# Nanobody against a bacterial dihydrofolate reductase: what each substitution does at the interface

The target is dihydrofolate reductase from a Clostridiaceae bacterium, the enzyme that reduces dihydrofolate to tetrahydrofolate. The binder is a nanobody. Residue numbers simply count along each chain shown, so they won't match standard antibody numbering.

Target sequence: MIAIVNTDLNWGIGKEGDLQVHISNDLKRFKELTTGKVIIYGSKTLETYPKQKALPNRHNIILSRRQELIVENAEIVHTIKDLLKRIDQLKEEKNYKDNDFIVVGGESIYKQLLPYCTACYVTKMQIELEADAYFPNLNELSDWSLESESEKYFDSKNQIYYSFLIYKKVKEQ

Starting binder sequence: QVQLQESGGGLVQPGGSLRLSCAASGSVSSILATGWYRQPPGKQREWVATILRNGKINYADSVKGRFAISRDNAKNTVYLQMNDLKPEDTAVYYCNAVLRKTVSWGQGTQVTVSS

Predicted starting complex, target first:
Amino acid sequence: MIAIVNTDLNWGIGKEGDLQVHISNDLKRFKELTTGKVIIYGSKTLETYPKQKALPNRHNIILSRRQELIVENAEIVHTIKDLLKRIDQLKEEKNYKDNDFIVVGGESIYKQLLPYCTACYVTKMQIELEADAYFPNLNELSDWSLESESEKYFDSKNQIYYSFLIYKKVKEQ
Amino acid sequence: QVQLQESGGGLVQPGGSLRLSCAASGSVSSILATGWYRQPPGKQREWVATILRNGKINYADSVKGRFAISRDNAKNTVYLQMNDLKPEDTAVYYCNAVLRKTVSWGQGTQVTVSS
């Protein structure tokens, strides 16, 4: 299982249930990395999607305690135990690999599933935005280390520099 | 729809002080955060300081203890007080305003620290 996240300078991921800003190249990268894969997210993240619908061309799993939640073209699981069982079934039935299961938000889902992740793909924006939701600061976690950092890119629409970081779980501890 | 106007840049000796101003107009009630950024000669723009709408303030490590950000809500103006200026603080200083899903930038003001 891996996580994909876009953060500001201080690990902020959103404000009032929405992404802070949209960077077209990051959205294209997200689509490329998740198409044909399994994405795992909470009901609050669904509310940020176009028309509040499951994303096309990928298998959607929503982790929610809401027992009566029904979402078209998405699978609902209610516990981490049920999620992990479902992941094992999908690996057997559909030949998915571990890295085909991608955590895509929000704050509560990232925090709950980070222990099961082996990598985090972080888009780091070189700006501080207002946020009320955060990704765990991986630089403060001893079981995570920065593996790579891309060159800095420039988004001309928002005039923001950003880079792509890959964090890996440290296995030798 | 927010317009920003920076002012207060100039030439100063090392150890000197300047106060930058960022005056906001337009939909000022929509501003969620105001920040200061700088672009040194031949380098990329870097973050300096931010004040959030709730009053929370953050600084880059390189300016902590020397720079202070503040806000005057009556004037819709954010200030950057820069003390103990060093040659490496020489840059074009920009302010920004963070709104929901967009960011507005000022045109910049030059700060030059030279003996």

Everything below, structures and binding effects alike, comes from computation. Treat it as a set of reasonable estimates, because nothing here has been measured.

## The site

The central patch of the target is the loop Ile127-Glu128-Leu129-Glu130, which alternates greasy and acidic side chains. Around it lie Leu9, the stretch from Glu16 to Gln20, and the segment from Lys152 to Ile160.

In the starting binder, CDR2 residues Thr50 and Asn58 hydrogen-bond to target Glu128. CDR1 Leu32 packs against Glu130. In CDR3, Val98 covers Leu129, Val103 covers Ile127, and Arg100 and Lys101 form salt bridges with the acidic Glu16 and Asp18. The framework contributes too: Tyr37 and Trp47 pack on Ile127 and Leu9, while Arg45 and Trp105 hydrogen-bond to the target's backbone at Gln159 and Asn158.

Each trial changes the best design so far, and a change is carried forward only if the prediction improves.

## Trial 1: Thr50Asp

The Thr50Asp form of the binder is predicted to grip the target far less tightly, so Thr50 stays. In CDR2, Thr50 hydrogen-bonds to target Glu128 and packs against it. Asp50 has no reliably modelled contact. A likely reason is charge: aspartate puts a second negative group beside a glutamate, where threonine offers a neutral hydroxyl.

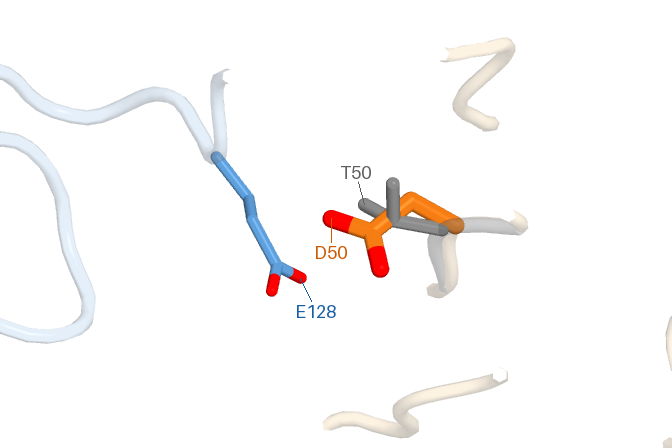
Close-up of Thr50Asp laid onto the earlier design's pose, with the old side chain in gray, the new one in orange and target residue Glu128 in blue. Each close-up shows one of several predicted models, with close polar atoms joined by dashes; some don't hold up in repeat predictions, and the text doesn't count them.

## Trial 2: Lys101Ser

If Lys101Ser is applied to the binder, predicted binding will stay about flat, and the substitution is not carried forward. Lys101, in CDR3, forms a salt bridge with target Asp18 and a backbone-to-backbone hydrogen bond with Gln20. Ser101 keeps only a light touch on Gln20, and binder Arg45 also loses its packing on target Tyr161. With so much contact gone for so little effect, the lysine's salt bridge probably contributes little in the model.

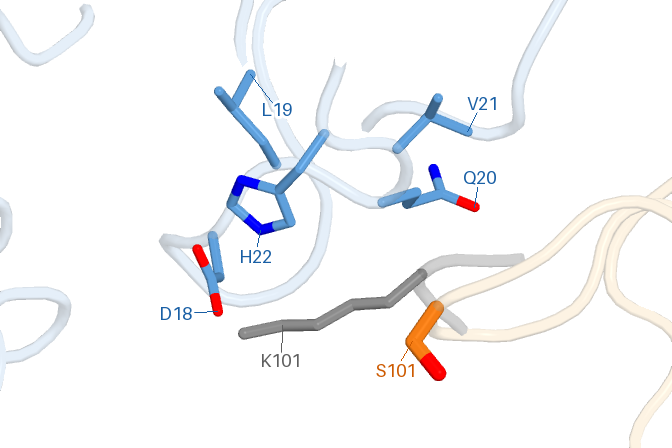
Close-up of Lys101Ser near target residues Asp18, Gln20 and His22.

## Trial 3: Arg53Tyr

Due to Arg53Tyr, the interaction is expected to be essentially undisturbed; the best design so far keeps Arg53. This CDR2 residue only grazes target Glu130, and Tyr53 does the same. Arg45 again loses its packing on Tyr161. Arginine could in principle pair with the glutamate, but no salt bridge is modelled, which may be why giving up the positive charge costs so little.

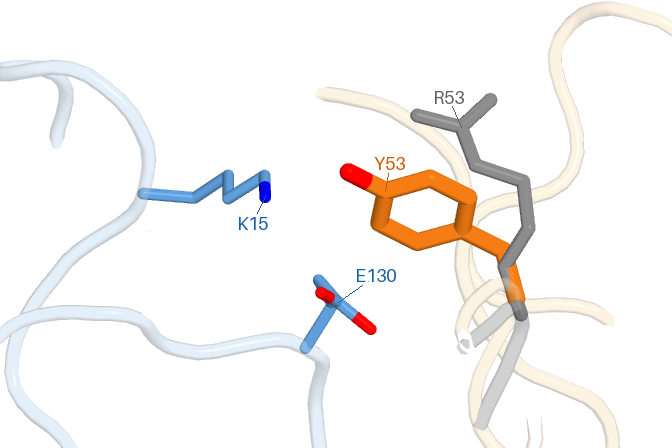
Close-up of Arg53Tyr near target residues Lys15 and Glu130.

## Trial 4: Leu52Val

With Leu52Val, the predicted association of this binder with the target seems to deteriorate, and Leu52 is retained. Leu52 sits in CDR2 and lightly touches target Leu129 and Glu130. Val52 has no dependable contact. Valine is shorter, so it may not reach the loop as well, though the original contact is too slight to explain the result with confidence.

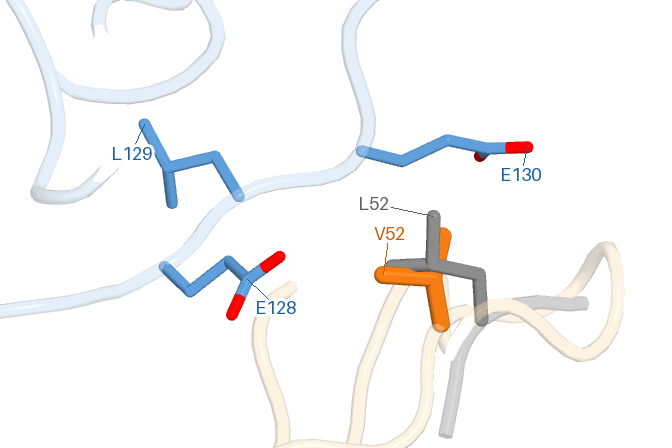
Close-up of Leu52Val near target residues Glu128, Leu129 and Glu130.

## Trial 5: Thr102Gly

The model suggests that Thr102Gly leaves affinity for the target higher than before, and the glycine is carried forward. Thr102, in CDR3, has only light contact with target Val21 and Asn158. Gly102 instead forms a backbone-to-backbone hydrogen bond with Gln20, while neighbouring Lys101 gives up the one it had. The number of such bonds is therefore unchanged. The benefit may come from removing a side chain that did little and letting the backbone settle differently.

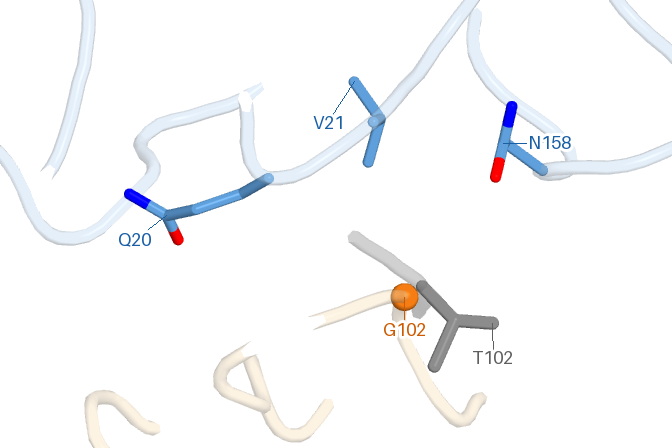
Close-up of Thr102Gly near target residues Gln20, Val21 and Asn158.

## Trial 6: Thr50Val and Val98Ile

Summary line: Thr50Val plus Val98Ile and predicted binding to the target. Direction: strongly downward; neither is kept. Before the change, Thr50 hydrogen-bonds to Glu128, and Val98 in CDR3 packs on Gln20 and Leu129. Neither replacement has a trustworthy modelled contact. Valine is close to threonine in size but cannot hydrogen-bond through its side chain, which may account for part of the loss. The trial cannot separate that from the effect of the larger isoleucine.

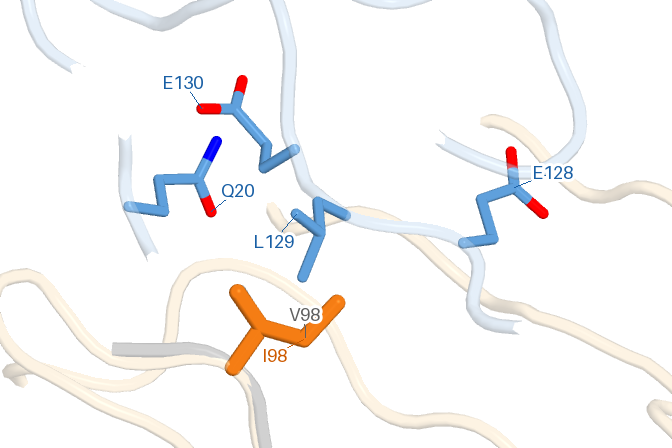
Close-up of Val98Ile laid onto the earlier design's pose, near target residues Gln20, Leu129 and Glu130.

## Trial 7: Gly102Leu

The Gly102Leu form of the binder is predicted to grip the target less tightly, so Gly102 remains. The glycine's contribution is its backbone hydrogen bond with target Gln20, and no contact can be assigned reliably to Leu102. Leucine brings back a side chain, larger than the original threonine, at a point where having none looked favorable. Its bulk is the likely problem.

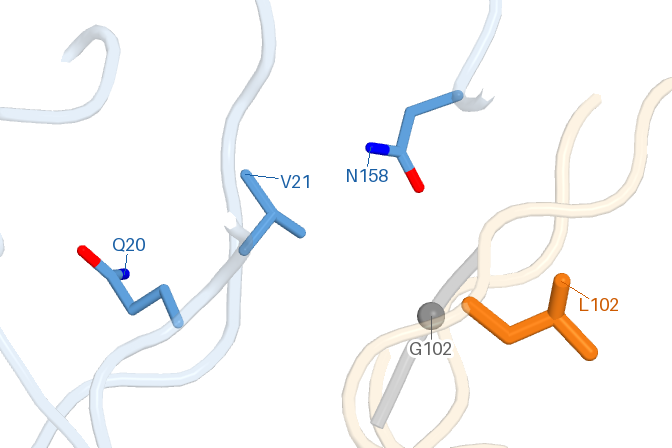
Close-up of Gly102Leu near target residues Gln20, Val21 and Asn158.

## Trial 8: Leu52Tyr

If Leu52Tyr is applied to the binder, predicted binding will go down sharply, and Leu52 stays in place. Leu52 lightly touches Glu130, while Tyr52 has no clear modelled contact. Tyrosine is much larger, and in this version of the binder the surroundings may not accommodate it. The contacts themselves don't show why the drop is so large.

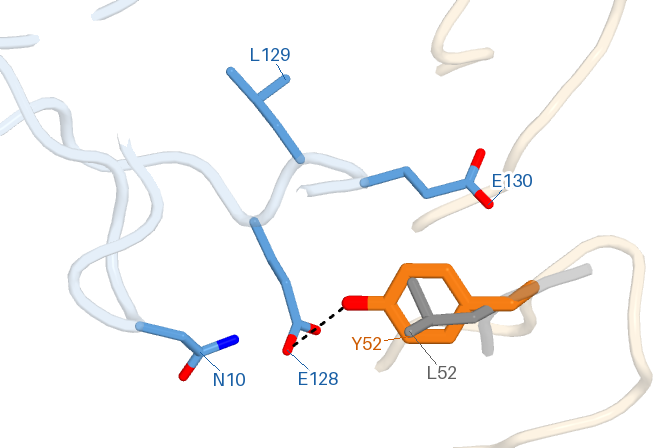
Close-up of Leu52Tyr near target residues Asn10, Glu128, Leu129 and Glu130.

## Trial 9: Gly102Arg

Due to Gly102Arg, the interaction is expected to be undermined, and Gly102 is kept. Arg102 makes only slight contact with Val21 and Asn158, and the backbone hydrogen bond with Gln20 passes back to Lys101. That bond survives, so its loss cannot be the explanation. As with leucine, a large side chain seems unwelcome here, and arginine's charge finds no partner.

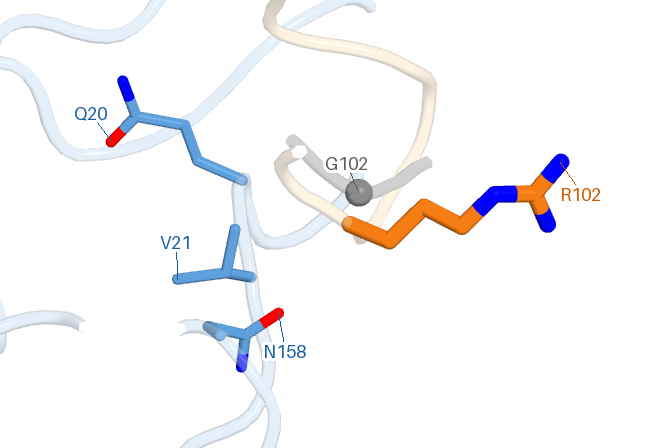
Close-up of Gly102Arg near target residues Gln20, Val21 and Asn158.

## Trial 10: Asn96Arg

With Asn96Arg, the association of this binder with the target is predicted to deteriorate badly, so Asn96 is unchanged. Asn96 lies at the start of CDR3 and just touches target Ile127. Arg96 has no well-defined contact. Arginine is longer and charged, and a greasy isoleucine offers that charge nothing to pair with.

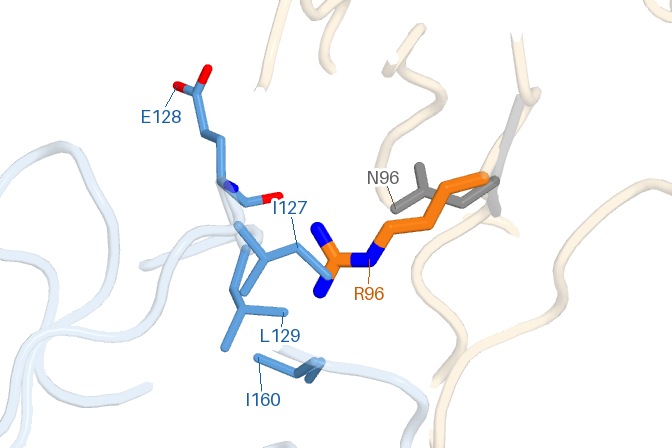
Close-up of Asn96Arg laid onto the earlier design's pose, near target residues Ile127, Glu128 and Leu129.

## Trial 11: Asn96Tyr and Leu99Asn

The model suggests that Asn96Tyr and Leu99Asn together leave affinity for the target much lower than before, and both are dropped. Asn96 lightly touches Ile127, and Leu99, also in CDR3, lightly touches Gln20. Neither new residue has a dependable contact. Tyr96 is uncharged but bulky, so crowding may matter at this position. Leu99Asn could equally be to blame, and the pair cannot be untangled.

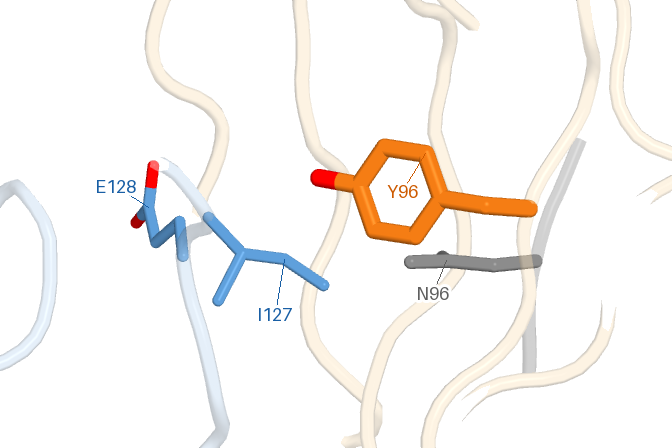
Close-up of Asn96Tyr near target residues Ile127 and Glu128.

## Trial 12: Ala33Gln

Summary line: Ala33Gln and predicted binding to the target. Direction: upward; Gln33 joins the best design so far. Ala33, in CDR1, has no steady contact with the target. The side chain of Gln33 hydrogen-bonds to the target's backbone at Glu128 and Glu130 and packs on Leu129. Trp47 and Leu52 gain packing on Glu128 and Glu130, while Leu32, Thr50 and Asn58 lose some. A long, polar, neutral side chain probably suits this loop because it can bond to exposed backbone without adding charge.

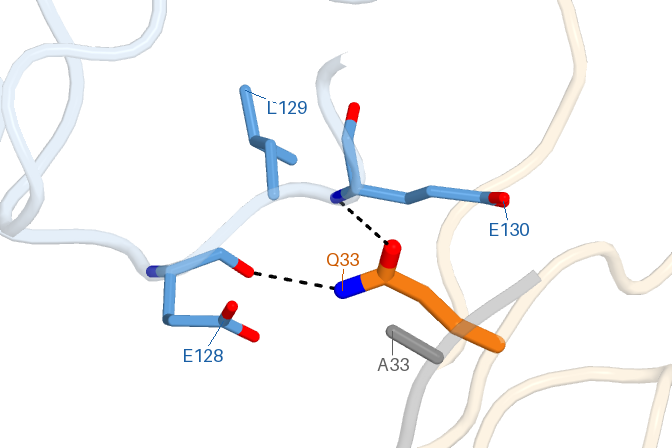
Close-up of Ala33Gln near target residues Glu128, Leu129 and Glu130.

## Trial 13: Val103Tyr

The Val103Tyr form of the binder is predicted to grip the target far less tightly, and Val103 is retained. This CDR3 valine packs on target Ile127, a match of two greasy side chains. Tyr103 has no contact the model places with confidence. Tyrosine is considerably larger, so it probably does not fit the space valine fills.

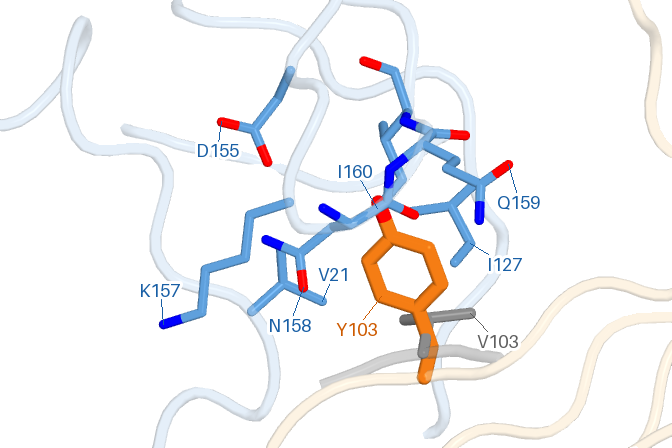
Close-up of Val103Tyr laid onto the earlier design's pose, near target residues Ile127, Asn158 and Gln159.

## Trial 14: Val103Arg

If Val103Arg is applied to the binder, predicted binding will go down steeply, so Val103 again stays. The packing on Ile127 is what is at stake, and Arg103 shows no reliable replacement for it. Arginine is both larger than valine and charged, a poor match for isoleucine on either count.

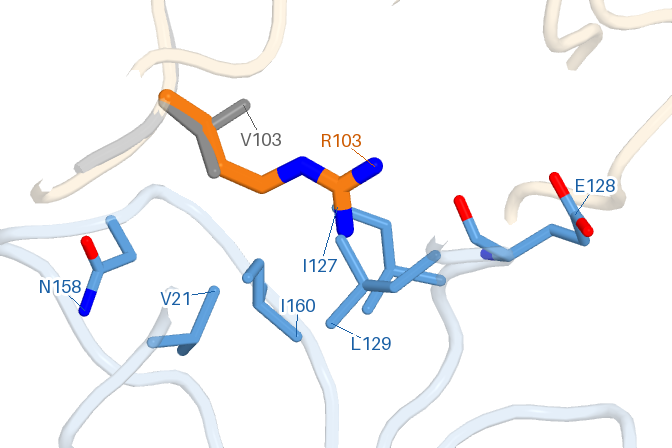
Close-up of Val103Arg laid onto the earlier design's pose, near target residues Ile127, Leu129 and Asn158.

## Trial 15: Leu52Tyr and Lys101Gly

Due to Leu52Tyr and Lys101Gly together, the interaction is expected to be reinforced, and both are carried forward. Leu52 packs on Glu130; Tyr52 packs on both Glu128 and Glu130 and hydrogen-bonds to Glu128. Lys101 packs on target His22, whereas Gly101 makes a backbone hydrogen bond to Lys157. Val98 loses its packing on Gln20. Tyr52 fared badly in trial 8, when the binder had Ala33 and Lys101, so its value seems to depend on its surroundings. Whether Gln33, Gly101 or both make the difference is not isolated.

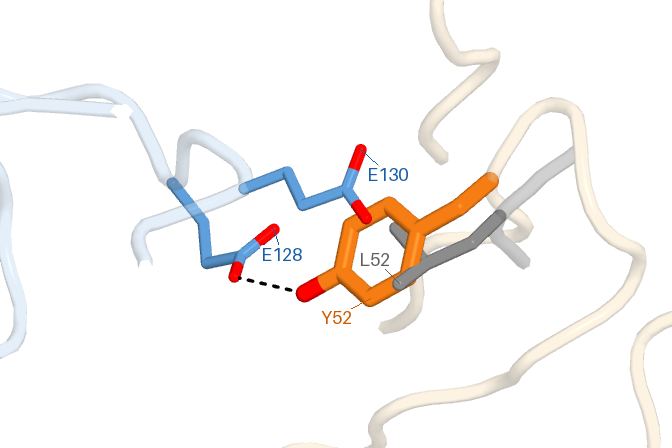
Close-up of Leu52Tyr near target residues Glu128 and Glu130.

## Trial 16: Tyr52Asn

With Tyr52Asn, the predicted association of this binder with the target seems to deteriorate, and Tyr52 is kept. Asn52 hydrogen-bonds to Glu130 and packs on it, but the contacts with Glu128 are gone. Asparagine is polar yet smaller and not aromatic, so it probably cannot cover both glutamates as tyrosine does.

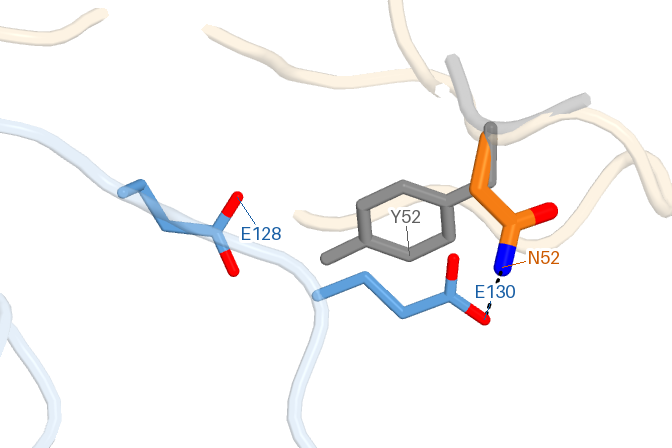
Close-up of Tyr52Asn near target residues Glu128 and Glu130.

## The final design

The best design overall is the one from trial 15. It carries Ala33Gln, Leu52Tyr, Lys101Gly and Thr102Gly, and is predicted to bind far better than the starting binder.

Final binder sequence: QVQLQESGGGLVQPGGSLRLSCAASGSVSSILQTGWYRQPPGKQREWVATIYRNGKINYADSVKGRFAISRDNAKNTVYLQMNDLKPEDTAVYYCNAVLRGGVSWGQGTQVTVSS

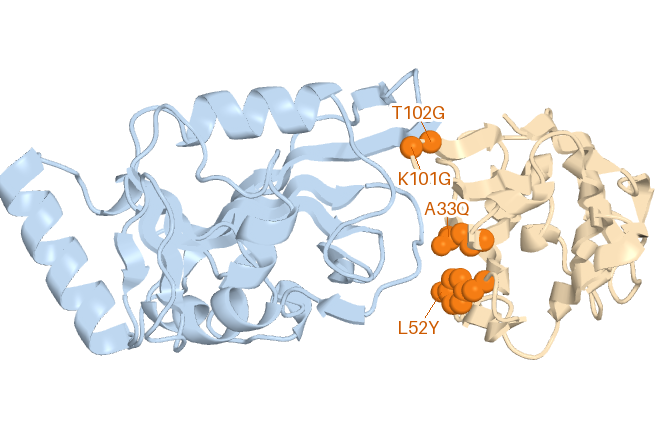
The whole final complex, with the target in pale blue, the binder in pale orange and the side chains that differ from the start as orange spheres.

## What this target wants from a binder

The predictions favor building around the target's Ile127 to Glu130 loop. Position 33 wants a long, neutral, polar side chain: glutamine reaches the loop's backbone where alanine reaches nothing. Position 50 favors threonine, a small hydrogen-bonding residue beside Glu128. Aspartate there looks costly, and valine did poorly too, though only alongside Val98Ile.

Position 52 favors tyrosine, which can span Glu128 and Glu130, but only in the right context: it improved the prediction with Gln33 present and Gly101 added, not before. Position 103 wants a compact, greasy residue against Ile127, and valine outperforms both tyrosine and arginine.

At position 102, glycine is preferred over threonine, leucine and arginine. Position 101 looks more forgiving, since serine changes little and glycine appears in the best design, though its own share of that gain is unknown. Position 53 also tolerates change.

The main things to avoid are negative charge next to Glu128 and bulk at positions 102 and 103. Arginine at position 96 also looks harmful, and tyrosine there is suspect, though it was tried only together with Leu99Asn. The framework contacts from Tyr37, Arg45, Trp47 and Trp105 persist in the final model. They were never varied, so keeping them is the cautious choice rather than a tested one.